# Editing a nanobody against a Campylobacter acetyltransferase

A phenylalanine at the end of a helix, flanked by a lysine and an arginine, was the landmark of this site on UDP-4-amino-4,6-dideoxy-N-acetyl-beta-L-altrosamine N-acetyltransferase from Campylobacter.

The target sequence: MIWVKNFINLNNDEILAVFKARTDPRTTAFCIRNNFNFDEHLSFVRSLKFRNDKAYFMIYDDESFIAVISFVDISANQAEFGLYKTPGTKSVGKVLMNQMIKLAYSLNLKTIKAKVLKHNLKAINLYKEFGFEIYYEDKEIFYIKRIID

The starting binder, a 125-residue nanobody: QVQLQESGGGLVQPGGSLRLSCAASGLTFSRTVMGWFRQAPGKEREFVAMINSRGDSTDYADSVKGRFTISRDNGKNTVYLQMDSLKPEDTAVYYCAAYPQGPSSSSDPEDPGSWGQGTQVTVSS

Co-folded model of the target and the binder:
């Protein structure tokens, strides 16, 4: 059973679990920026309840923490989403994309954007399957978006 | 280049008061969440207080509620921590942290914020 927990409600053990997952080399290989420590992570998680431009969610399958889904630059019913699975979690891409769309509806978002590294072929193919289109690119990154009704 | 400069620390007797200041530059202060953290010798850094960009919403650690007050002056780009009824367990280095709201990257799901260098508060008889 898939369920979500907003970062504003995390306990200390959950905050540590997110930090371990986000800083694992298997996660950082697909992230654009990777340089931060636990104090920075803790302070960031605590700041989230005081801002309207970001929302972060732990994703569970029953008792297992399997992914983080995030929305940044929330403004005018638009946001950029982020998604990473925990190390060792497999075959959850479509499940996580469906959950991300559900969260986007709950946040009243109409346009959803993402940045994806060009070498991340699995993510690119998954996003295209979910109706995302490339609208801009630079040397290393595709910029994609989808309008949801 | 965000810069945060804490001031106002010092030595004070139990029951006394201090007011910390943190002057910020290199950011849009009126769109920045500000906070105070502290670290006692041999302990992990802990949350003290946080204030939203407009200054109308605050939160405090349970250990300081009712004794400490966070405030801000957006005209002076400064956040304050008024510390009353100080106790020896409040002895720590106090750090200012800043989280500007605005464009970021979803591939970096965390904003490490900007931090000051800290100011020492010592509560001793």
């Amino acid at each position: 059973m898939i369920w979500v927990k907003n970062f504003i409600n995390l306990n200390n053990d959950e905050i540590l679990a997110v930090f371990k997952a986000r800083t694992d080399p298997r996660t950082t290989a697909f992230c654009i920026r990777n340089n931060f420590n636990f104090d920075e992570h803790l302070s960031f998680v605590r700041s989230l309840k005081f801002r309207n431009d970001k929302a972060y969610f732990m994703i569970y399958d029953d008792e297992s923490f399997i992914a983080v889904i995030s929305f940044v630059d929330i403004s005018a019913n638009q946001a950029e989403f982020g998604l990473y699975k925990t190390p060792g979690t497999k075959s959850v891409g479509k499940v996580l994309m469906n959950q991300m769309i559900k969260l986007a509806y709950s946040l009243n978002l109409k346009t959803i954007k993402a940045k994806v590294l060009k070498h991340n072929l699995k993510a690119i193919n998954l996003y295209k399957e979910f109706g995302f289109e490339i609208y801009y690119e630079d040397k290393e990154i595709f910029y994609i978006k989808r309008i949801i009704d | 280049q965000v810069q945060l400069q804490e001031s106002g620390g010092g030595l004070v007797q139990p029951g006394g008061s201090l007011r910390l200041s943190c002057a910020a530059s290199g950011l849009t202060f009126s769109r920045t969440v500000m906070g105070w953290f502290r670290q006692a010798p041999g302990k992990e850094r802990e949350f003290v207080a946080m204030i939203n960009s407009r200054g109308d919403s605050t939160d405090y650690a349970d250990s300081v509620k009712g004794r400490f007050t966070i405030s801000r002056d957006n005209g002076k780009n400064t956040v304050y921590l008024q510390m009353d009824s100080l106790k020896p367990e409040d002895t720590a280095v106090y750090y200012c942290a800043a989280y500007p709201q605005g464009p970021s990257s979803s591939s970096d799901p965390e904003d490490p914020g900007s931090w000051g260098q800290g100011t020492q508060v010592t509560v001793s008889s």

Numbering ran sequentially along each chain, without an antibody scheme. Nothing was measured at the bench: every structure and outcome was computed. Each round edited the baseline, meaning the best design up to that point.

1. V33W and P109L enlarged binder Val33 in CDR1, which rested on target Phe50, and Pro109 in CDR3, which lay against target Arg22, Tyr56 and Tyr84 and hydrogen-bonded to Tyr56 through its backbone. Predicted binding deteriorated. No reliable pose emerged; either larger side chain may have crowded the interface, but their effects could not be separated.

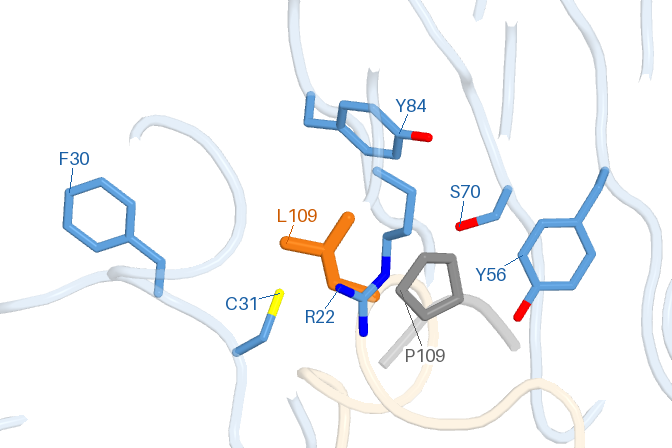
P109L, with the old side chain gray, the new one orange, and target residues including Arg22, Tyr56 and Tyr84 blue. Here and below, any dashes link polar atoms that lie close in one sampled model; the text follows the consensus of the predictions, so the two can differ.

2. N52L replaced the binder's CDR2 asparagine, another neighbour of target Phe50, with leucine. The modelled interaction lost strength against the baseline. The variant could not be placed with confidence. Leucine often suits an aromatic partner, so perhaps the asparagine's flat, polar end mattered for the shape of the loop.

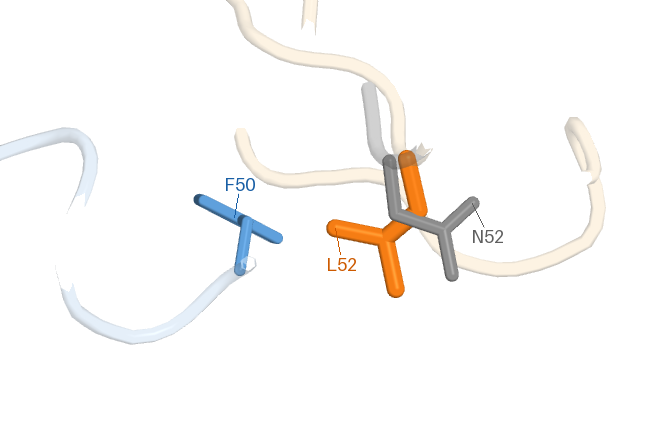
N52L beside target Phe50, with the variant laid onto the earlier pose.

3. D108E lengthened a CDR3 aspartate that formed salt bridges with target Arg22 and Arg33. The binder was predicted to be about as able to bind as before, and the edit was not kept. Glu108 lay against target Ile32 and Arg33 without those bridges, suggesting that they contributed little net benefit.

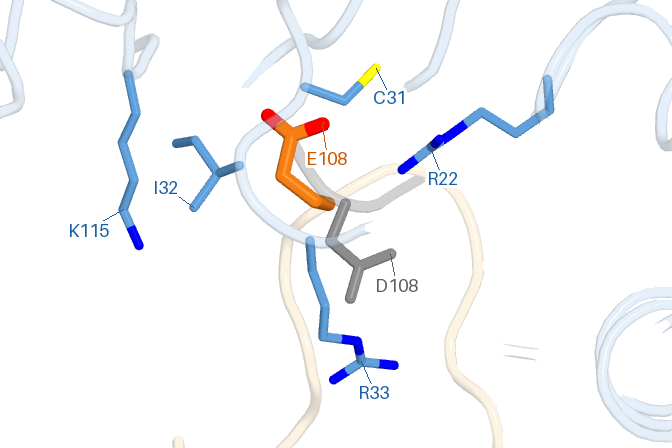
D108E among target Arg22, Ile32 and Arg33.

4. D59W removed the CDR2 aspartate that paired with target Lys49 and touched Phe50, while Y99F took the hydroxyl from a CDR3 tyrosine that hydrogen-bonded to target Ser43 and lay along Phe44 and Ser47. This binder was expected to stick worse than the baseline. It had no dependable pose, and losing either polar interaction could have been responsible.

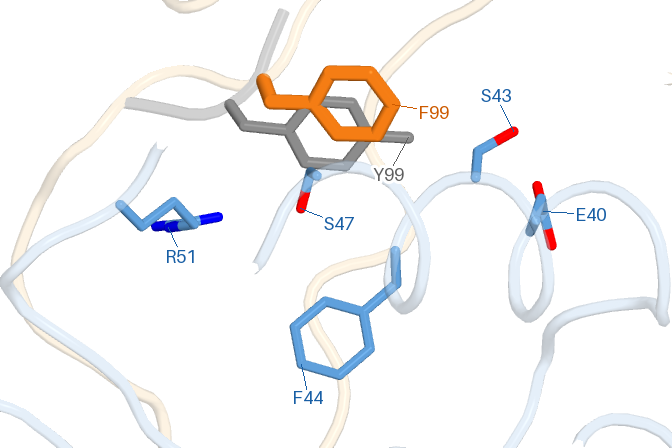
Y99F near target Ser43, Phe44 and Ser47.

5. Q101D put an acid in place of the CDR3 glutamine that touched target Arg51 and Asp53 and hydrogen-bonded to the backbone of target Asn52. The swap left a weaker predicted binder. With no trustworthy pose to inspect, repulsion from Asp53 was a plausible explanation but only an inference.

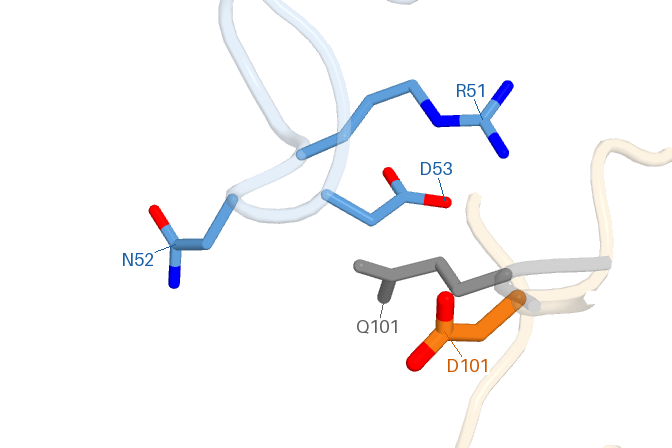
Q101D alongside target Arg51, Asn52 and Asp53.

6. E110D shortened the CDR3 glutamate that nestled among target Phe36, His41 and Phe44 and hydrogen-bonded to the histidine. The calculation marked it as a likely setback. The binder's placement became uncertain. Since the charge was unchanged, this pocket probably required the reach of glutamate.

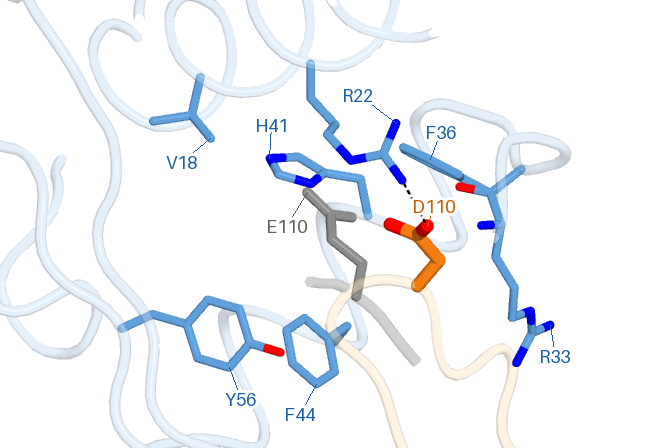
E110D with target Arg22, Phe36, His41 and Phe44.

7. D59E lengthened binder Asp59, the partner of target Lys49 and neighbour of Phe50. Computed binding remained comparable, so the starting design stayed as the baseline. Glu59 preserved the salt bridge and the contact with the ring, presumably because a flexible lysine could meet either acid.

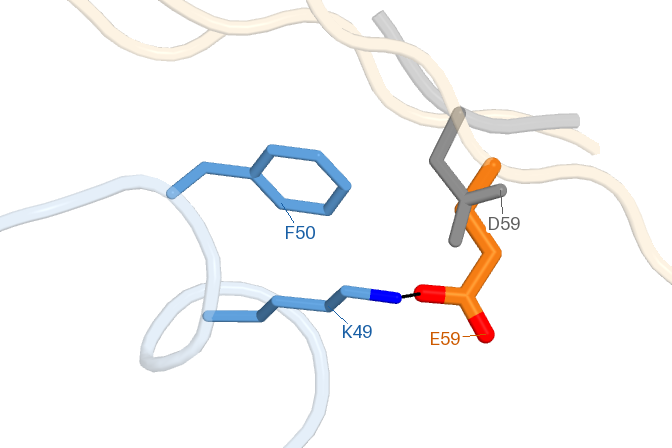
D59E next to target Lys49 and Phe50.

8. M50I changed the CDR2 methionine lying on target Ser47 and Phe50, and P103R changed a CDR3 proline that only grazed target Asp73. The modelled interaction gained a great deal of strength, and both edits entered the baseline. Ile50 kept the same partners, and Arg103 still hardly reached Asp73. The gains appeared in the binder's framework, where Phe37 met target Glu40, and Arg45 left target Asp39 for a salt bridge with Glu40 and a backbone hydrogen bond to Asn37. A branched side chain at 50, or a loop freed of its proline, may have let the nanobody settle differently, but neither edit was tested alone.

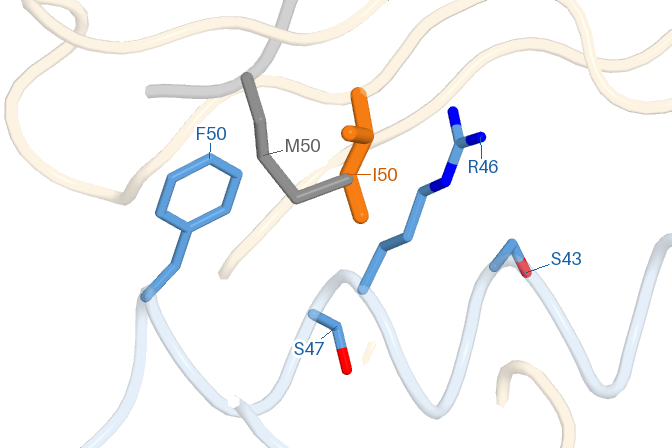
M50I facing target Ser43, Arg46, Ser47 and Phe50.

9. D59R reversed the charge of binder Asp59, now paired with target Arg46 and Lys49, while S104G trimmed a CDR3 serine that skimmed target Val72 and Glu80. The variant was predicted to be far less able to bind. It adopted a different pose, with Arg59 on target Asp24 and Gly104 loosely near target Lys115 to Leu117. Repulsion from the basic patch was a likely contributor, although the glycine could also have loosened CDR3.

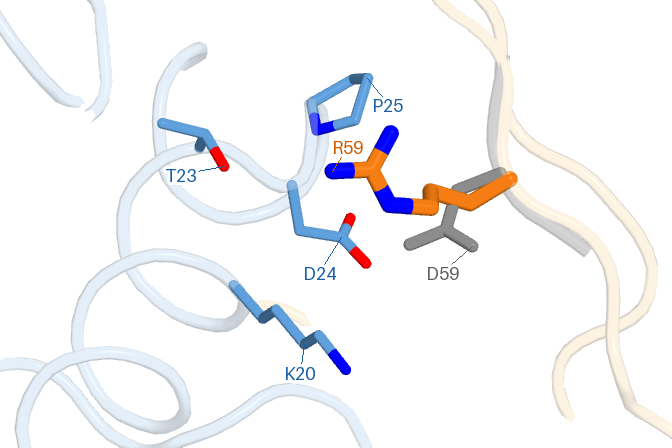
D59R near target Lys20, Thr23, Asp24 and Pro25, with the old binder laid onto the new pose.

10. N52D altered binder Asn52, still on target Phe50, and P109I replaced binder Pro109, by now against target Arg33 and Phe36. This binder was expected to stick about as well as the baseline and was not carried forward. Asp52 stayed on Phe50, perhaps because it retained asparagine's shape. Ile109 touched Arg33 and made a backbone hydrogen bond to target Lys54, possibly offsetting contacts lost by binder Ser107 and Glu110.

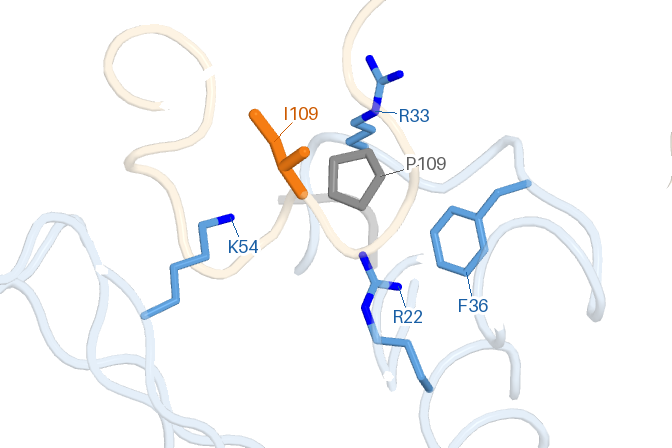
P109I amid target Arg22, Arg33, Phe36 and Lys54.

11. V33T and N52S changed binder Val33 and Asn52, both of which leaned on target Phe50. Together they left a much weaker predicted binder. No convincing pose was found. A more polar residue at 33, a shorter one at 52, or both may have spoiled the fit around the ring.

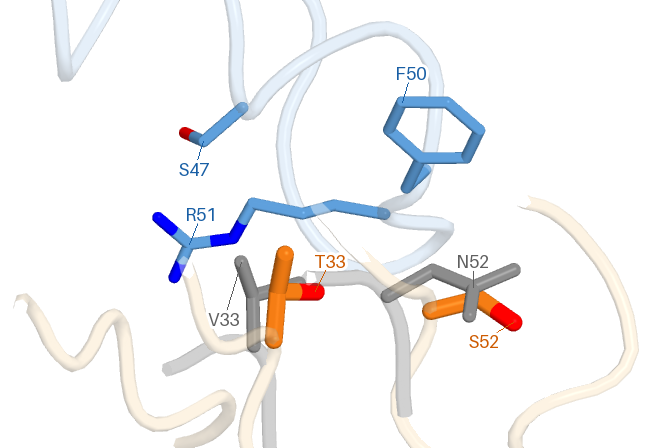
V33T and N52S around target Ser47, Phe50 and Arg51.

12. D111Q neutralized a CDR3 aspartate that sat against target Phe36 and Glu40, close to the latter's negative charge. It was computed to be an improvement and joined the baseline. Gln111 kept the same neighbours, while binder Phe47 gained contact with target Leu42. The amide probably filled the space without the cost of holding like charges together.

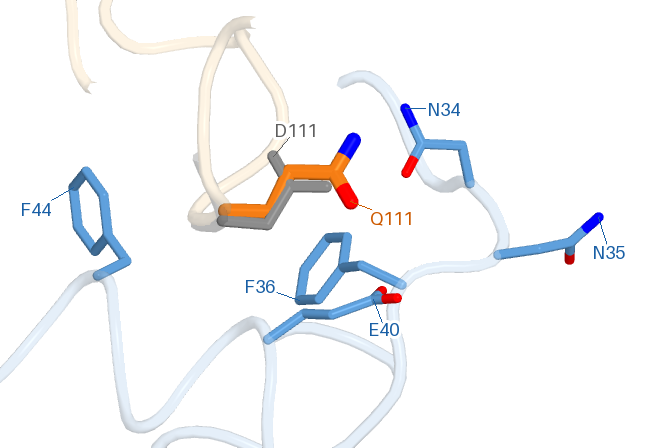
D111Q beside target Phe36, Glu40 and Phe44.

13. Q101A cut back binder Gln101, which rested on target Asp53. Predicted binding remained comparable, and the glutamine stayed. Ala101 only brushed target Arg51 and Asp53, while binder Glu110 regained a backbone hydrogen bond to target His41. The glutamine thus seemed dispensable, suggesting that the trouble in round 5 came from introducing aspartate, albeit on an earlier baseline.

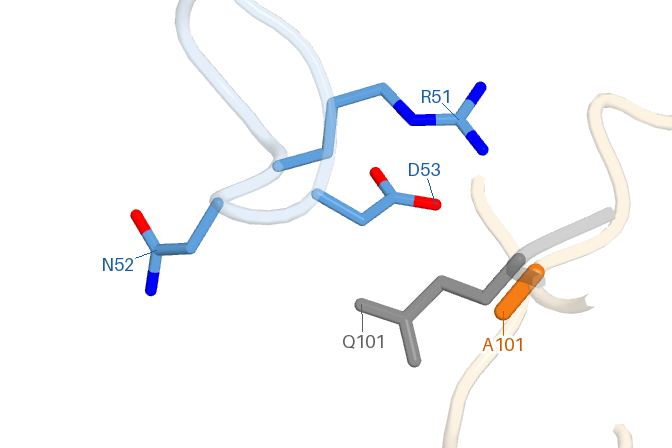
Q101A by target Arg51, Asn52 and Asp53.

14. I51F enlarged a CDR2 isoleucine that scarcely met target Phe50, and S107G removed the side chain of a CDR3 serine whose backbone hydrogen-bonded to target Arg22 and Ile32. The modelled interaction lost much of its strength against the baseline. There was no credible pose. Phenylalanine may have disturbed the nanobody's own packing, or glycine may have made the bonded backbone too mobile.

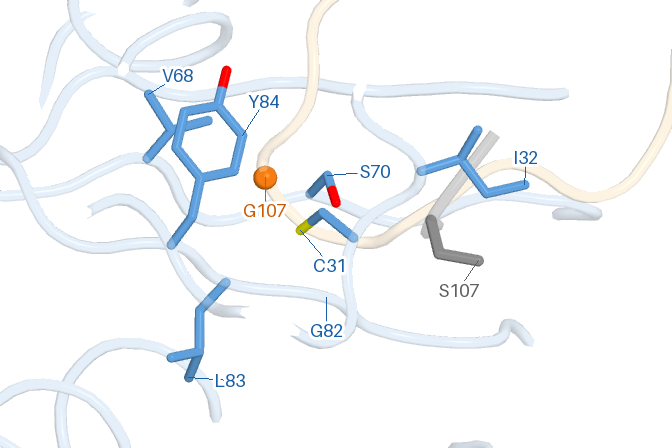
S107G near target Cys31, Ile32 and Tyr84, with the variant laid onto the earlier pose.

15. D59S took the charge from binder Asp59, which bridged target Arg46 and Lys49. The variant was predicted to be less able to bind. Ser59 made only glancing contact with Arg46, and binder Phe47 came away from target Leu42. As a lone edit, this gave the clearest evidence that the basic patch favored an acidic partner.

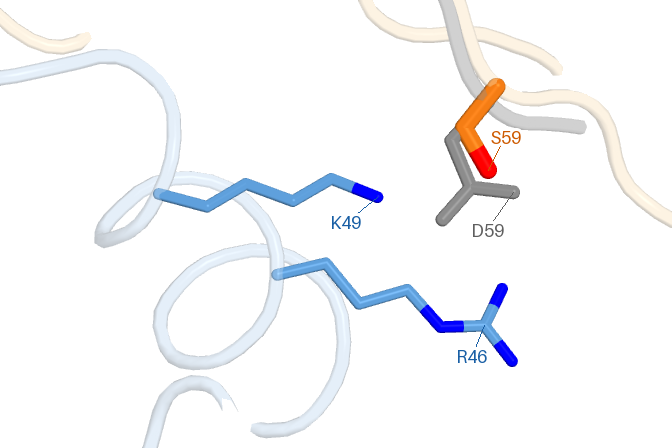
D59S opposite target Arg46 and Lys49.

16. S105Q extended a CDR3 serine that hydrogen-bonded to target Glu80. This binder was expected to hold on about as well as the baseline, which stayed unchanged. Gln105 bonded to target Lys115 instead, apparently an even trade between polar partners.

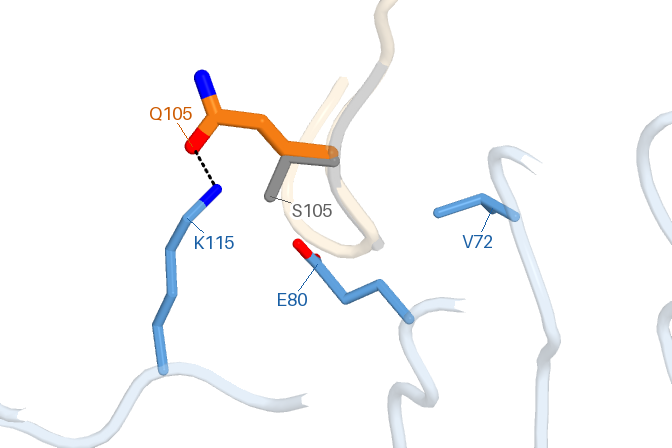
S105Q with target Val72, Glu80 and Lys115.

17. R103H replaced binder Arg103, at the fringe of target Asp73. The prediction was a wash, and arginine was retained. His103 was similarly peripheral. Arginine itself therefore seemed unnecessary for the gain in round 8, leaving Ile50, the removal of proline, or both as candidates.

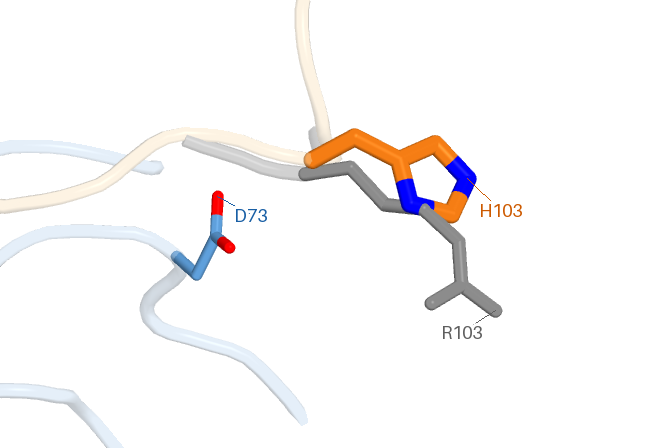
R103H close to target Asp73.

The best design carried M50I, P103R and D111Q. Its predicted binding was far better than that of the start, and its interface was modelled with confidence.

The final sequence: QVQLQESGGGLVQPGGSLRLSCAASGLTFSRTVMGWFRQAPGKEREFVAIINSRGDSTDYADSVKGRFTISRDNGKNTVYLQMDSLKPEDTAVYYCAAYPQGRSSSSDPEQPGSWGQGTQVTVSS

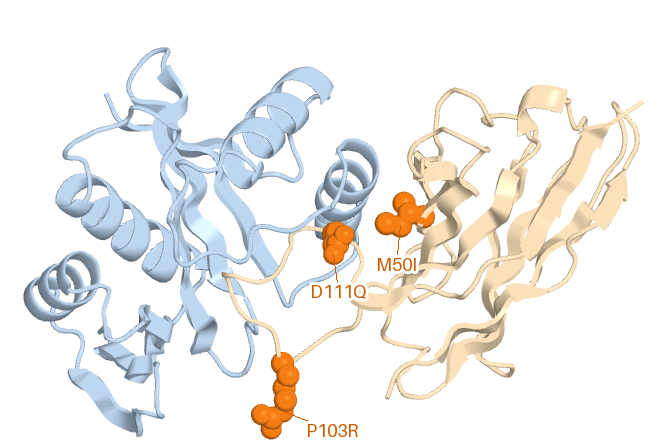
The whole final complex, with the target pale blue, the binder pale orange, and the M50I, P103R and D111Q side chains as orange spheres.

Along the target's helix, the predictions favored binder Val33, Ile50 and an asparagine-shaped residue at 52 around target Phe50, with an acid at binder position 59 facing target Arg46 and Lys49. Target Glu40 was best met by neutral Gln111 and the framework's Phe37 and Arg45, while binder Tyr99 hydrogen-bonded to target Ser43.

Elsewhere in CDR3, they favored a full-length glutamate at 110, reaching target Arg22, His41 and Tyr84. The serines from 104 to 107 supplied hydrogen bonds to target residues including Asp73, Glu80 and Ile32, and binder positions 101, 103, 105 and 108 allowed some variation. The predictions argued against losing the acid at 59, shortening Glu110, or placing leucine at 52 or aspartate at 101 or 111. Glycines at 104 and 107 and bulky aromatics at 33, 51 and 59 also deserved caution, though they were tried only alongside other edits.